# Replacements in a nanobody against a sponge death domain protein

The target is a death domain-containing protein from the sponge Amphimedon queenslandica, possibly just one domain of it.

Target sequence: PVESNNGTQIKQVNHQSSDKNLLDKEPKLKDLHRLFDSSAAHFLTIGTALDVEVDDLSHSEKSTSDKLRAVFKRWIDSNEGVTWRNALKVCEDYPEKFGKVKAGVDKFLESDRALKEYLK

Starting nanobody: QVQLVESGGGLVRPGGSLRLSCAASGSSISGFVLGWYRQAPGKQRELVARILGEVLTEYADSVKGRFTISRDNAKNAVYLQMNSLKPEDTAVYYCNAYSPLRPELDYWGQGTQVTVSS

The two are predicted to dock like this:
Amino acid sequence: PVESNNGTQIKQVNHQSSDKNLLDKEPKLKDLHRLFDSSAAHFLTIGTALDVEVDDLSHSEKSTSDKLRAVFKRWIDSNEGVTWRNALKVCEDYPEKFGKVKAGVDKFLESDRALKEYLK
Amino acid sequence: QVQLVESGGGLVRPGGSLRLSCAASGSSISGFVLGWYRQAPGKQRELVARILGEVLTEYADSVKGRFTISRDNAKNAVYLQMNSLKPEDTAVYYCNAYSPLRPELDYWGQGTQVTVSS
């Protein structure tokens, strides 16, 4: 707690339940781009699902990987619902497009690296 | 469902050592945050140590340097080595495992008594 009530124990924790829930943490652009890149061709679906403007990207000469990165950057910069929960919801809502991506995200979020980066 | 069973508690003199074990059954605890908590009579349960992943550990200030938490995923177990025990360490010690992706999956053992007394 520093800002939260009584988080001087371990966590400093801040809040018991919310500090423990990795799905409520904000994804970093580097992790989103890396984990979703195999499905970069579906950047329009991702943008629409996250309510991110994509019309100019569909006509751009950039690679789909670069367009995907732009979608995620716009989402993060919007500060609206930027959580791992919502990133996973896109995968869950379009399983035929993102089933392998969902498996990779799940594996990453269980990894020591994710725990260190997002849960400390 | 995960069931946690602690063992290794007992009576020990000040300065002595004990090693607590917590065996998990039902499902793997790989991916869980694992911890040891303790509760002395009339006091609130407090965190003693926890391990996030394989190497990231956190300890209460009162036990740093004396206690060591470790995990063994192959045996589905977590351990607490307690050295240089003091009467203030007397408590029931509980093992905890929770999933950081699904924190409603939050499991506790029934506890094991540690008594440090002359």
């Amino acid at each position: 707690p520093v800002e939260s009530n009584n988080g001087t124990q371990i966590k400093q924790v801040n809040h018991q339940s919310s500090d423990k829930n990795l799905l409520d943490k904000e994804p970093k652009l580097k992790d989103l781009h890396r984990l979703f890149d195999s499905s970069a061709a579906h950047f329009l679906t991702i943008g629409t699902a996250l309510d991110v403007e994509v019309d100019d990207l569909s006509h751009s000469e950039k690679s789909t990987s670069d367009k995907l990165r732009a979608v995620f950057k716009r989402w993060i910069d919007s500060n609206e619902g930027v959580t791992w929960r919502n990133a996973l919801k896109v995968c869950e809502d379009y399983p035929e497009k993102f089933g392998k991506v969902k498996a990779g995200v799940d594996k990453f979020l269980e990894s020591d690296r994710a725990l260190k980066e997002y849960l400390k | 469902q995960v069931q946690l069973v602690e063992s290794g508690g007992g009576l020990v003199r000040p300065g002595g050592s004990l090693r607590l074990s917590c065996a998990a059954s039902g499902s793997s605890i790989s991916g869980f945050v694992l911890g040891w908590y303790r509760q002395a009579p009339g006091k609130q349960r407090e965190l003693v140590a926890r391990i996030l992943g394989e190497v990231l550990t956190e300890y209460a200030d009162s036990v740093k340097g004396r206690f060591t938490i470790s995990r063994d995923n192959a045996k589905n177990a977590v351990y607490l080595q307690m050295n240089s025990l003091k009467p203030e360490d007397t408590a029931v010690y509980y093992c905890n495992a929770y999933s950081p992706l699904r924190p409603e999956l939050d499991y506790w053992g029934q506890g094991t008594q540690v008594t440090v007394s002359s």

Both chains are numbered sequentially, without an antibody numbering scheme. The site combines helical leucines (target L22, L23, L109, L115 and L119) with charged residues such as target K20, E110 and D112. The nanobody approaches through CDR2 and CDR3.

Every structure and outcome here is computed, so statements about binding are predictions rather than measurements. Each mutant is made from, and compared with, the baseline, the best design up to that point.

## P103S

Binder P103, in CDR3, rests against target N21. Replacing it with serine is predicted to be neutral. In a shifted pose, serine keeps the contact and adds a hydrogen bond to N21, perhaps just offsetting the loss of proline's rigidity.

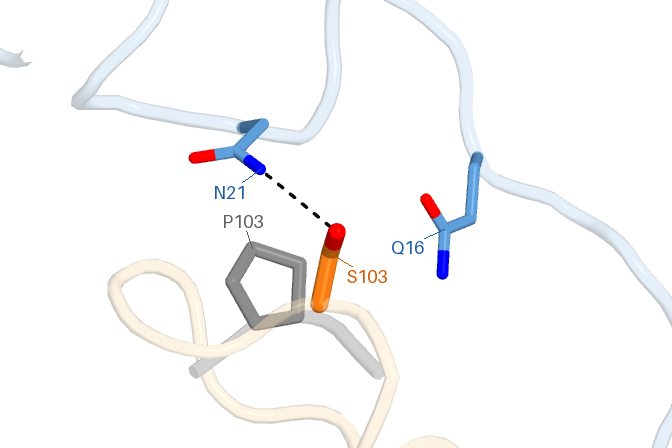
P103S near target Q16 and N21, with the old side chain gray, the new one orange and target residues blue. The close-ups each come from a single predicted structure, whose polar contacts are dashed; the text counts only contacts that most of the models share.

## L52I

In CDR2, binder L52 leans on target L119. The isoleucine mutant scores level with the baseline. The pose moves and I52 meets target L115 instead, apparently an even trade of one leucine partner for another.

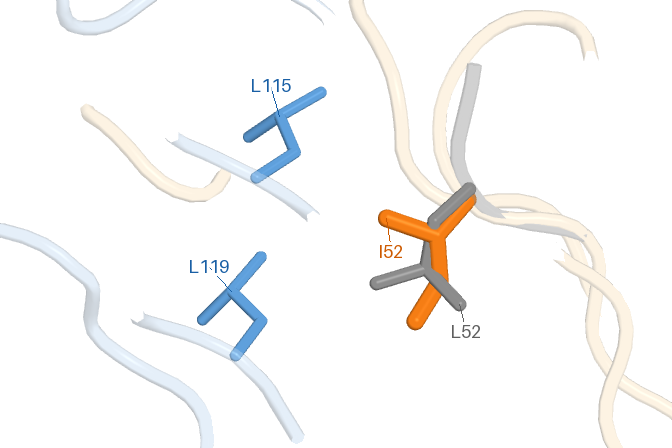
L52I with target L115 and L119.

## E54Y

Binder E54, also in CDR2, makes a backbone hydrogen bond to target D112. Tyrosine here brings no predicted gain or loss. It lies against D112 in an altered pose, and that packing may compensate for the missing bond.

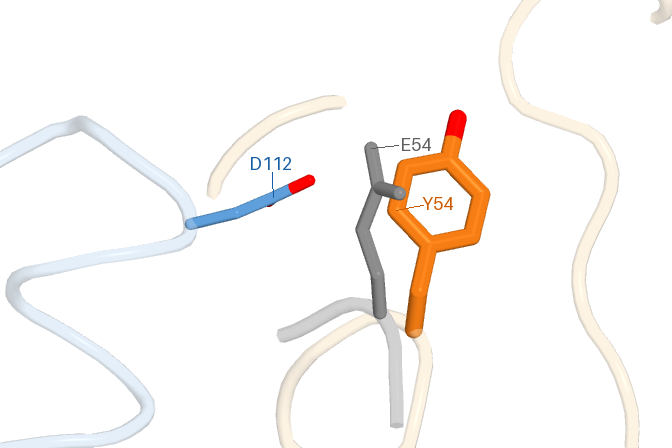
E54Y beside target D112.

## G53K and E54R

Binder G53 only grazes target D112 and L115, while E54 bonds to D112. Making both basic is expected to hurt, and no reliable pose emerges. Positive charge looks reasonable beside an acidic patch, but these long side chains may not fit; neither can be blamed individually.

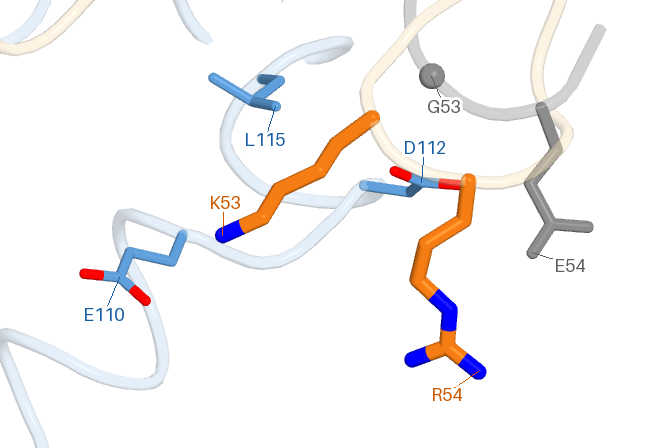
G53K and E54R with target E110, D112 and L115.

## L101Y and D106A

In CDR3, binder L101 nestles among target L22, L23, L109 and E110, and binder D106 forms a salt bridge with target K20. The double mutant underperforms in silico and has no dependable pose. Crowding the leucine patch or deleting the charge pair could each be responsible.

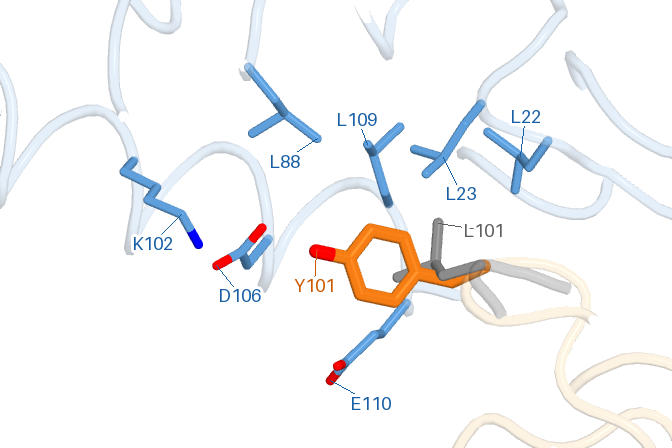
L101Y, overlaid on the earlier pose, among target residues including L22, L23, L109 and E110.

## P100S

Binder P100 touches target L22, L115 and L119 and shares a main-chain hydrogen bond with L22. Serine is predicted to be deleterious, leaving the pose uncertain. The ring probably supplies both nonpolar surface and a fixed CDR3 shape, which serine cannot.

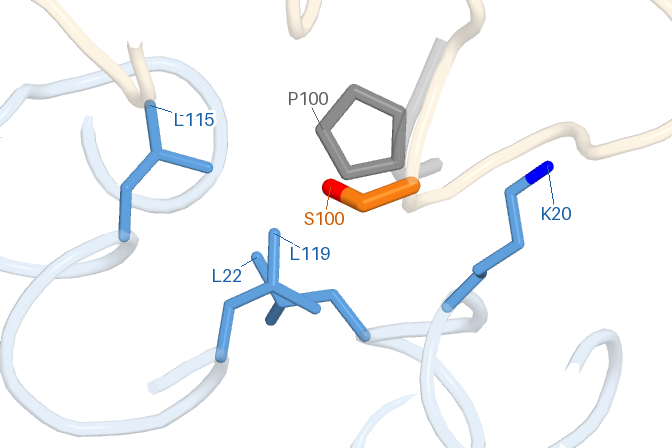
P100S, overlaid on the earlier pose, with target K20, L22, L115 and L119.

## E58L

Binder E58, in CDR2, has no consistent partner on the target. The leucine mutant scores below the baseline and cannot be placed with confidence. The contacts do not explain this.

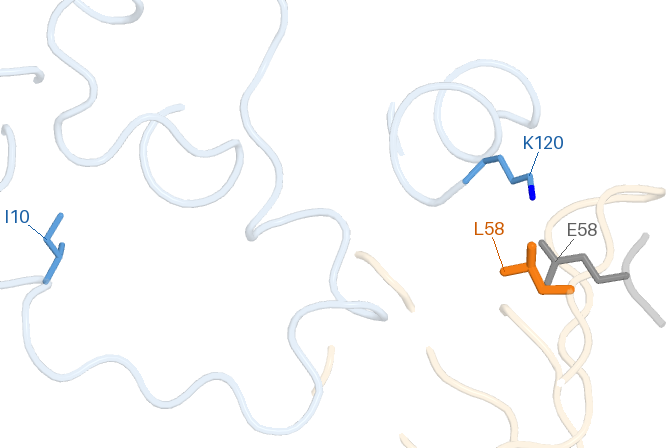
E58L with target I10 and K120.

## G53L

This replacement puts leucine at binder G53, which skims target D112 and L115. It is a predicted gain, and the mutant becomes the baseline.

L53 packs against target E110 and L115 and makes a backbone hydrogen bond to D112. As the pose adjusts, binder E54 meets target S111, and both E54 and V55 hydrogen-bond to D112, while binder L52 and P100 leave target L119. Leucine probably fills empty space and seats CDR2 against D112.

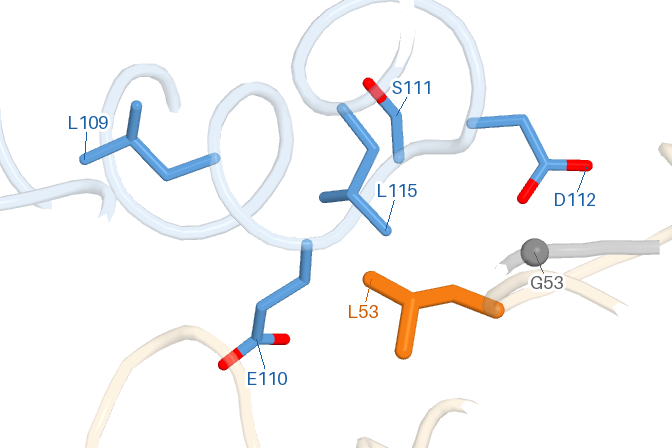
G53L with target L109, E110, S111, D112 and L115.

## P103R

Binder P103, still against target N21, now becomes arginine. The result is a predicted loss. R103 merely brushes target N14, H15, Q16 and N21, although binder R102 gains a backbone bond to N21 and binder L105 reaches target Q16. A compact contact seems to have been exchanged for loose ones.

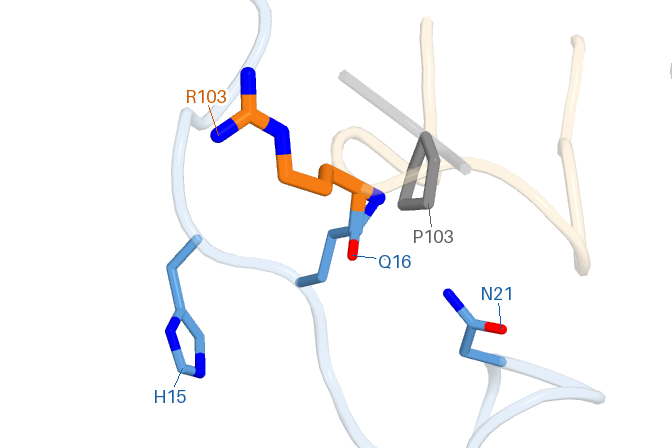
P103R near target H15, Q16 and N21.

## R102E and P103R

Here the replacement of P103, the partner of target N21, is paired with a charge reversal at binder R102, which has no stable contact. This mutant scores below the baseline. E102 makes a backbone bond to N21, but the shifted pose brings R103 near target R85. Repulsion may contribute, though P103R already carries a predicted cost alone.

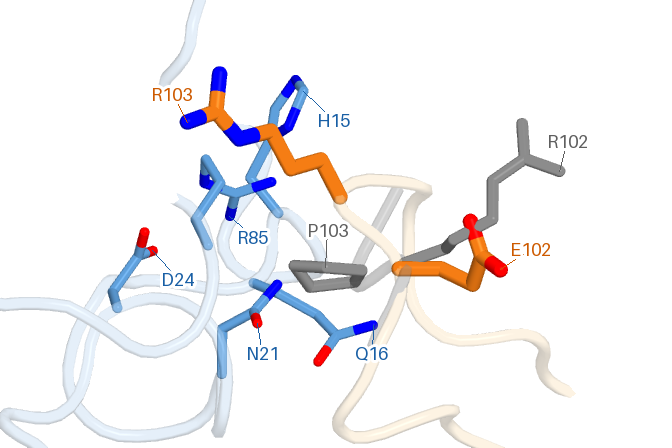
R102E and P103R with target H15, Q16, N21, D24 and R85.

## Y98W and P103R

Binder Y98, in CDR3, lies on target K20 and hydrogen-bonds to its backbone, while P103 contacts target N21. Replacing both is predicted to be neutral, so neither is kept. In the new pose, W98 gives up the bond but spans target K20 and L119, and R103 forms a salt bridge with target D24. Since P103R alone underperforms, tryptophan may be compensating.

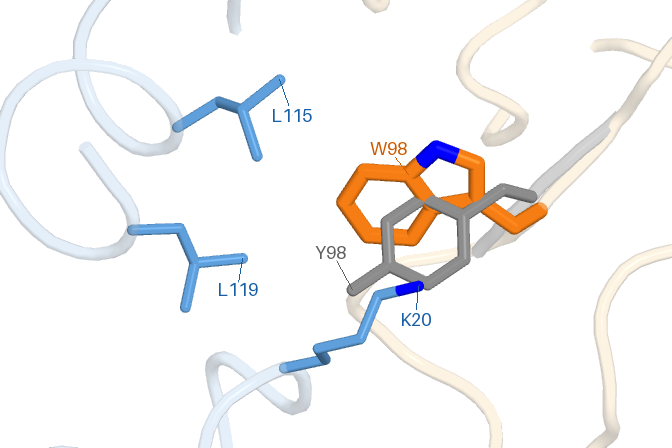
Y98W with target K20, L115 and L119.

## V55G

Binder V55, in CDR2, bonds to target D112 through its backbone. Glycine leaves the prediction essentially unchanged and is not adopted. The bond survives, as it needs no side chain. With the pose shifted, binder N96 hydrogen-bonds to target K20 and Y98 reaches target L119, without evident benefit.

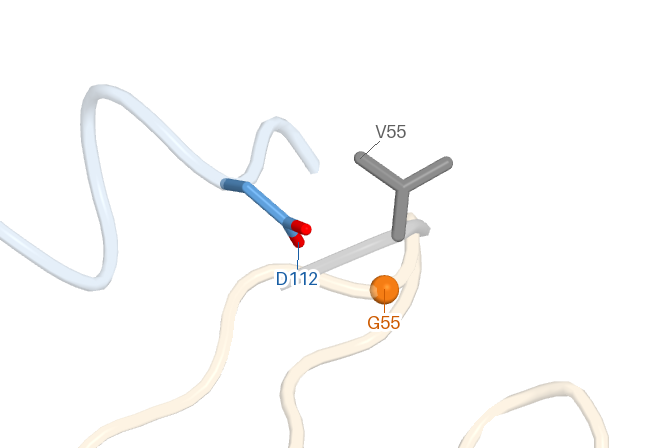
V55G beside target D112.

## V55G and Y98W

This mutant alters both binder V55, bonded to target D112, and Y98, which rests on and bonds to target K20. It outperforms the baseline in silico by a wide margin, and both replacements are carried forward.

G55 retains its bond, and W98 packs against target K20 and L119. The nanobody repositions: its framework Y37 and CDR2 R50 hydrogen-bond to target D19, and N96 to K20. In exchange, binder L53 leaves target L115, P100 loses its bond to target L22, and L101 comes off L22.

V55G alone is neutral and Y98W is never tested alone. Plausibly they cooperate, with glycine allowing an orientation that the larger ring stabilizes.

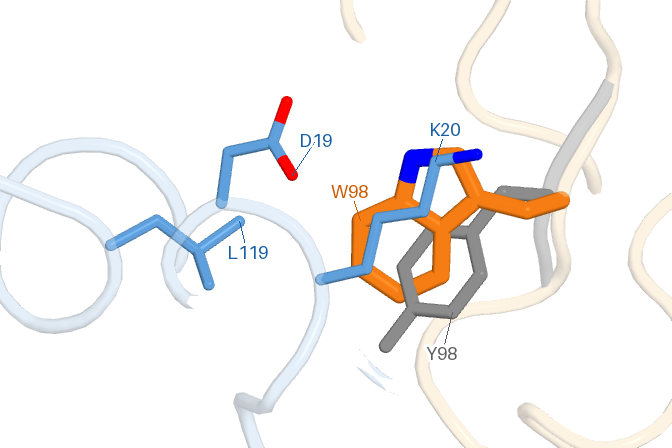
Y98W with target D19, K20 and L119.

## L101F and Y107H

Binder L101 now sits against target D106, L109 and E110, while binder Y107, also in CDR3, has no regular contact. Together the replacements give a large predicted loss. F101 touches target L22, L23, L109 and E110, and H107 finds no partner. Some older contacts return, but the bonds from binder Y37, R50 and N96 disappear. Phenylalanine may force this rearrangement, though an indirect effect of H107 cannot be excluded.

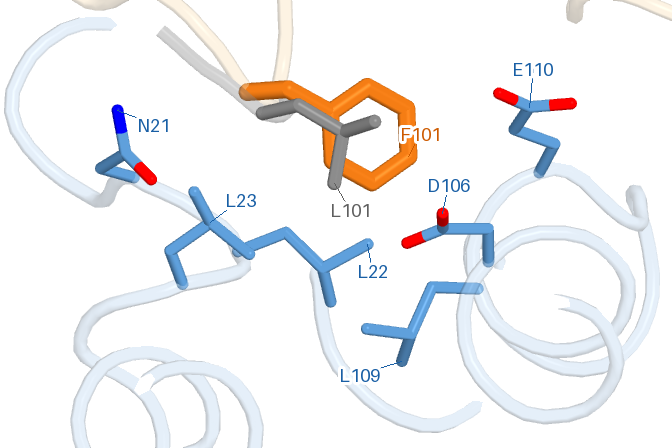
L101F among target N21, L22, L23, D106, L109 and E110.

## N96Y

Binder N96, at the base of CDR3, hydrogen-bonds to target K20. Tyrosine is expected to hurt considerably. It hardly reaches K20, binder D106 stops packing on that lysine, and both bonds to target D19 go. The ring is probably too large for this polar junction.

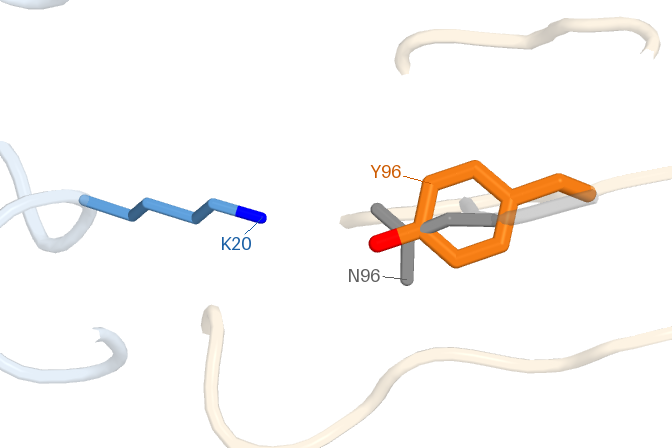
N96Y beside target K20.

## W98L

Binder W98 bridges target K20 and L119. The leucine mutant scores far below the baseline. L98 reaches only K20, binder R50 swaps target D19 for the backbone of L119, and the Y37 and N96 bonds are lost. A broad ring seems necessary to hold this orientation.

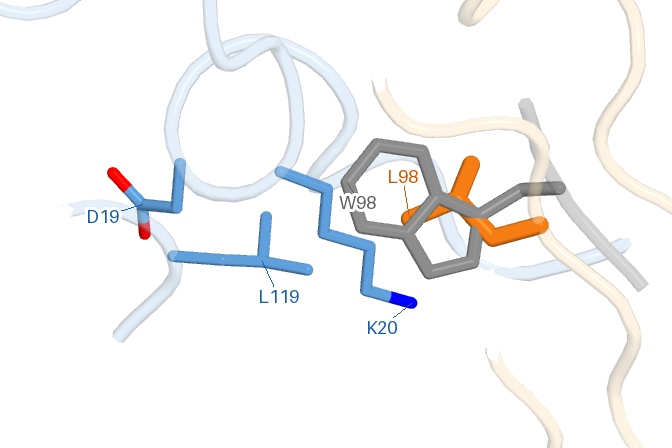
W98L with target D19, K20 and L119.

## L53G

Binder L53 contacts target E110 and makes a backbone bond to D112. Reverting it to glycine is predicted to be deleterious. The pose shifts and the bond persists, but the E110 packing is gone, suggesting that the side chain itself contributes.

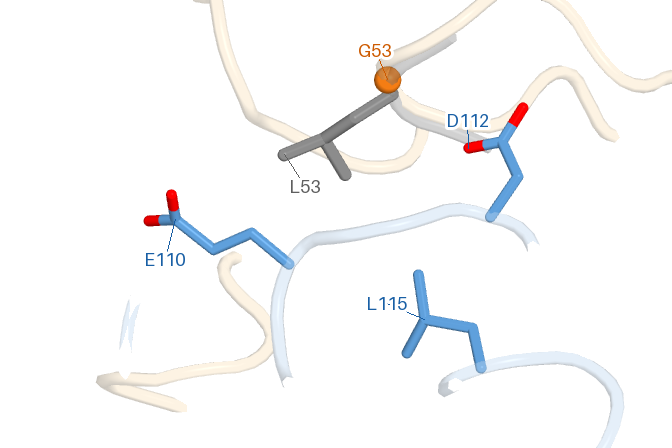
L53G with target E110, D112 and L115.

## L105R

Binder L105, in CDR3, makes no lasting contact with the target. Arginine scores about the same as the baseline and is not kept. Despite a shift in pose it also finds no partner, which likely explains the indifference.

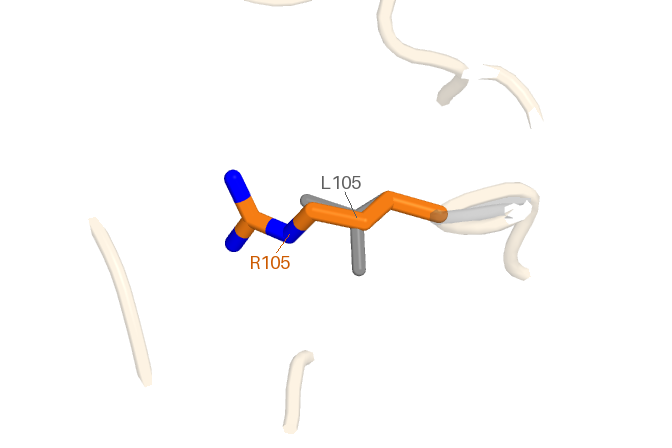
L105R, with no target residue close enough to be drawn.

## G55L

Binder G55 holds a backbone bond to target D112. Introducing leucine causes a large predicted loss. That bond remains, but both bonds to target D19 vanish, and binder L101 moves off target D106 and picks up L23. As valine is tolerated alongside Y98, bulk here probably conflicts specifically with the orientation adopted alongside W98.

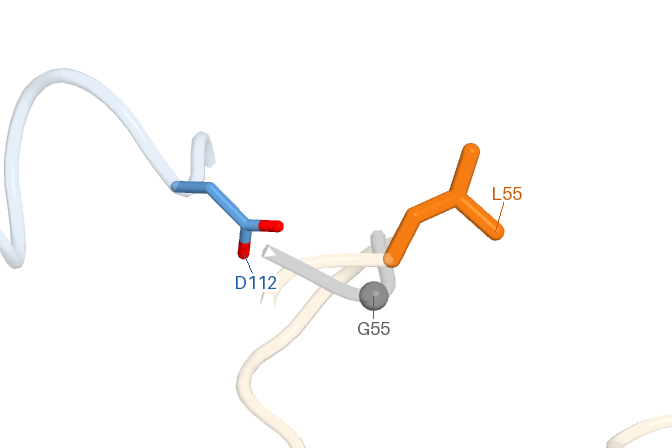
G55L beside target D112.

## The final design

The best design carries G53L, V55G and Y98W. It scores far above the starting nanobody, and its interface is modelled with confidence.

Final sequence: QVQLVESGGGLVRPGGSLRLSCAASGSSISGFVLGWYRQAPGKQRELVARILLEGLTEYADSVKGRFTISRDNAKNAVYLQMNSLKPEDTAVYYCNAWSPLRPELDYWGQGTQVTVSS

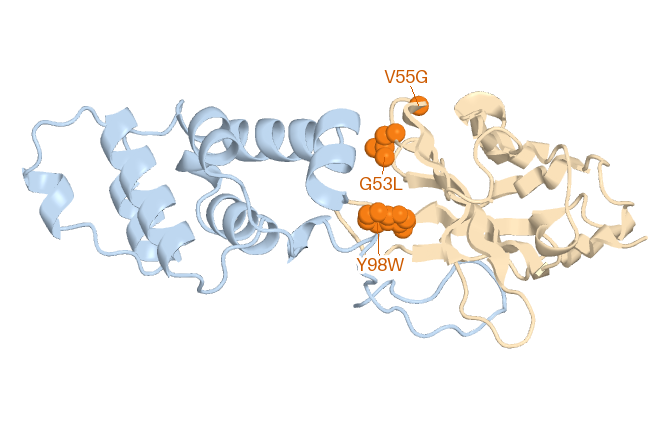
The final complex, with the target pale blue, the binder pale orange and the replaced side chains as orange spheres.

## What this target wants

The predictions favor a binder that grips two regions at once. At target D112, the CDR2 stretch from 53 to 56 supplies backbone hydrogen bonds, best with leucine at 53 against target E110 and glycine at 55.

At target D19 and K20, they favor tryptophan at binder 98, reaching across to target L119, and a small polar asparagine at 96. Binder Y37 and R50 bond to D19, and binder D106 pairs with K20. Between the two regions, binder P100 and L101 provide compact nonpolar packing on the target's helices.

The models argue against bulk at binder 55 or 96, a small aliphatic side chain at 98, glycine at 53, serine at 100, leucine at 58 and arginine alone at 103. Aromatics at 101 and basic residues at 53 and 54 also look unfavorable, although they appear only in double mutants.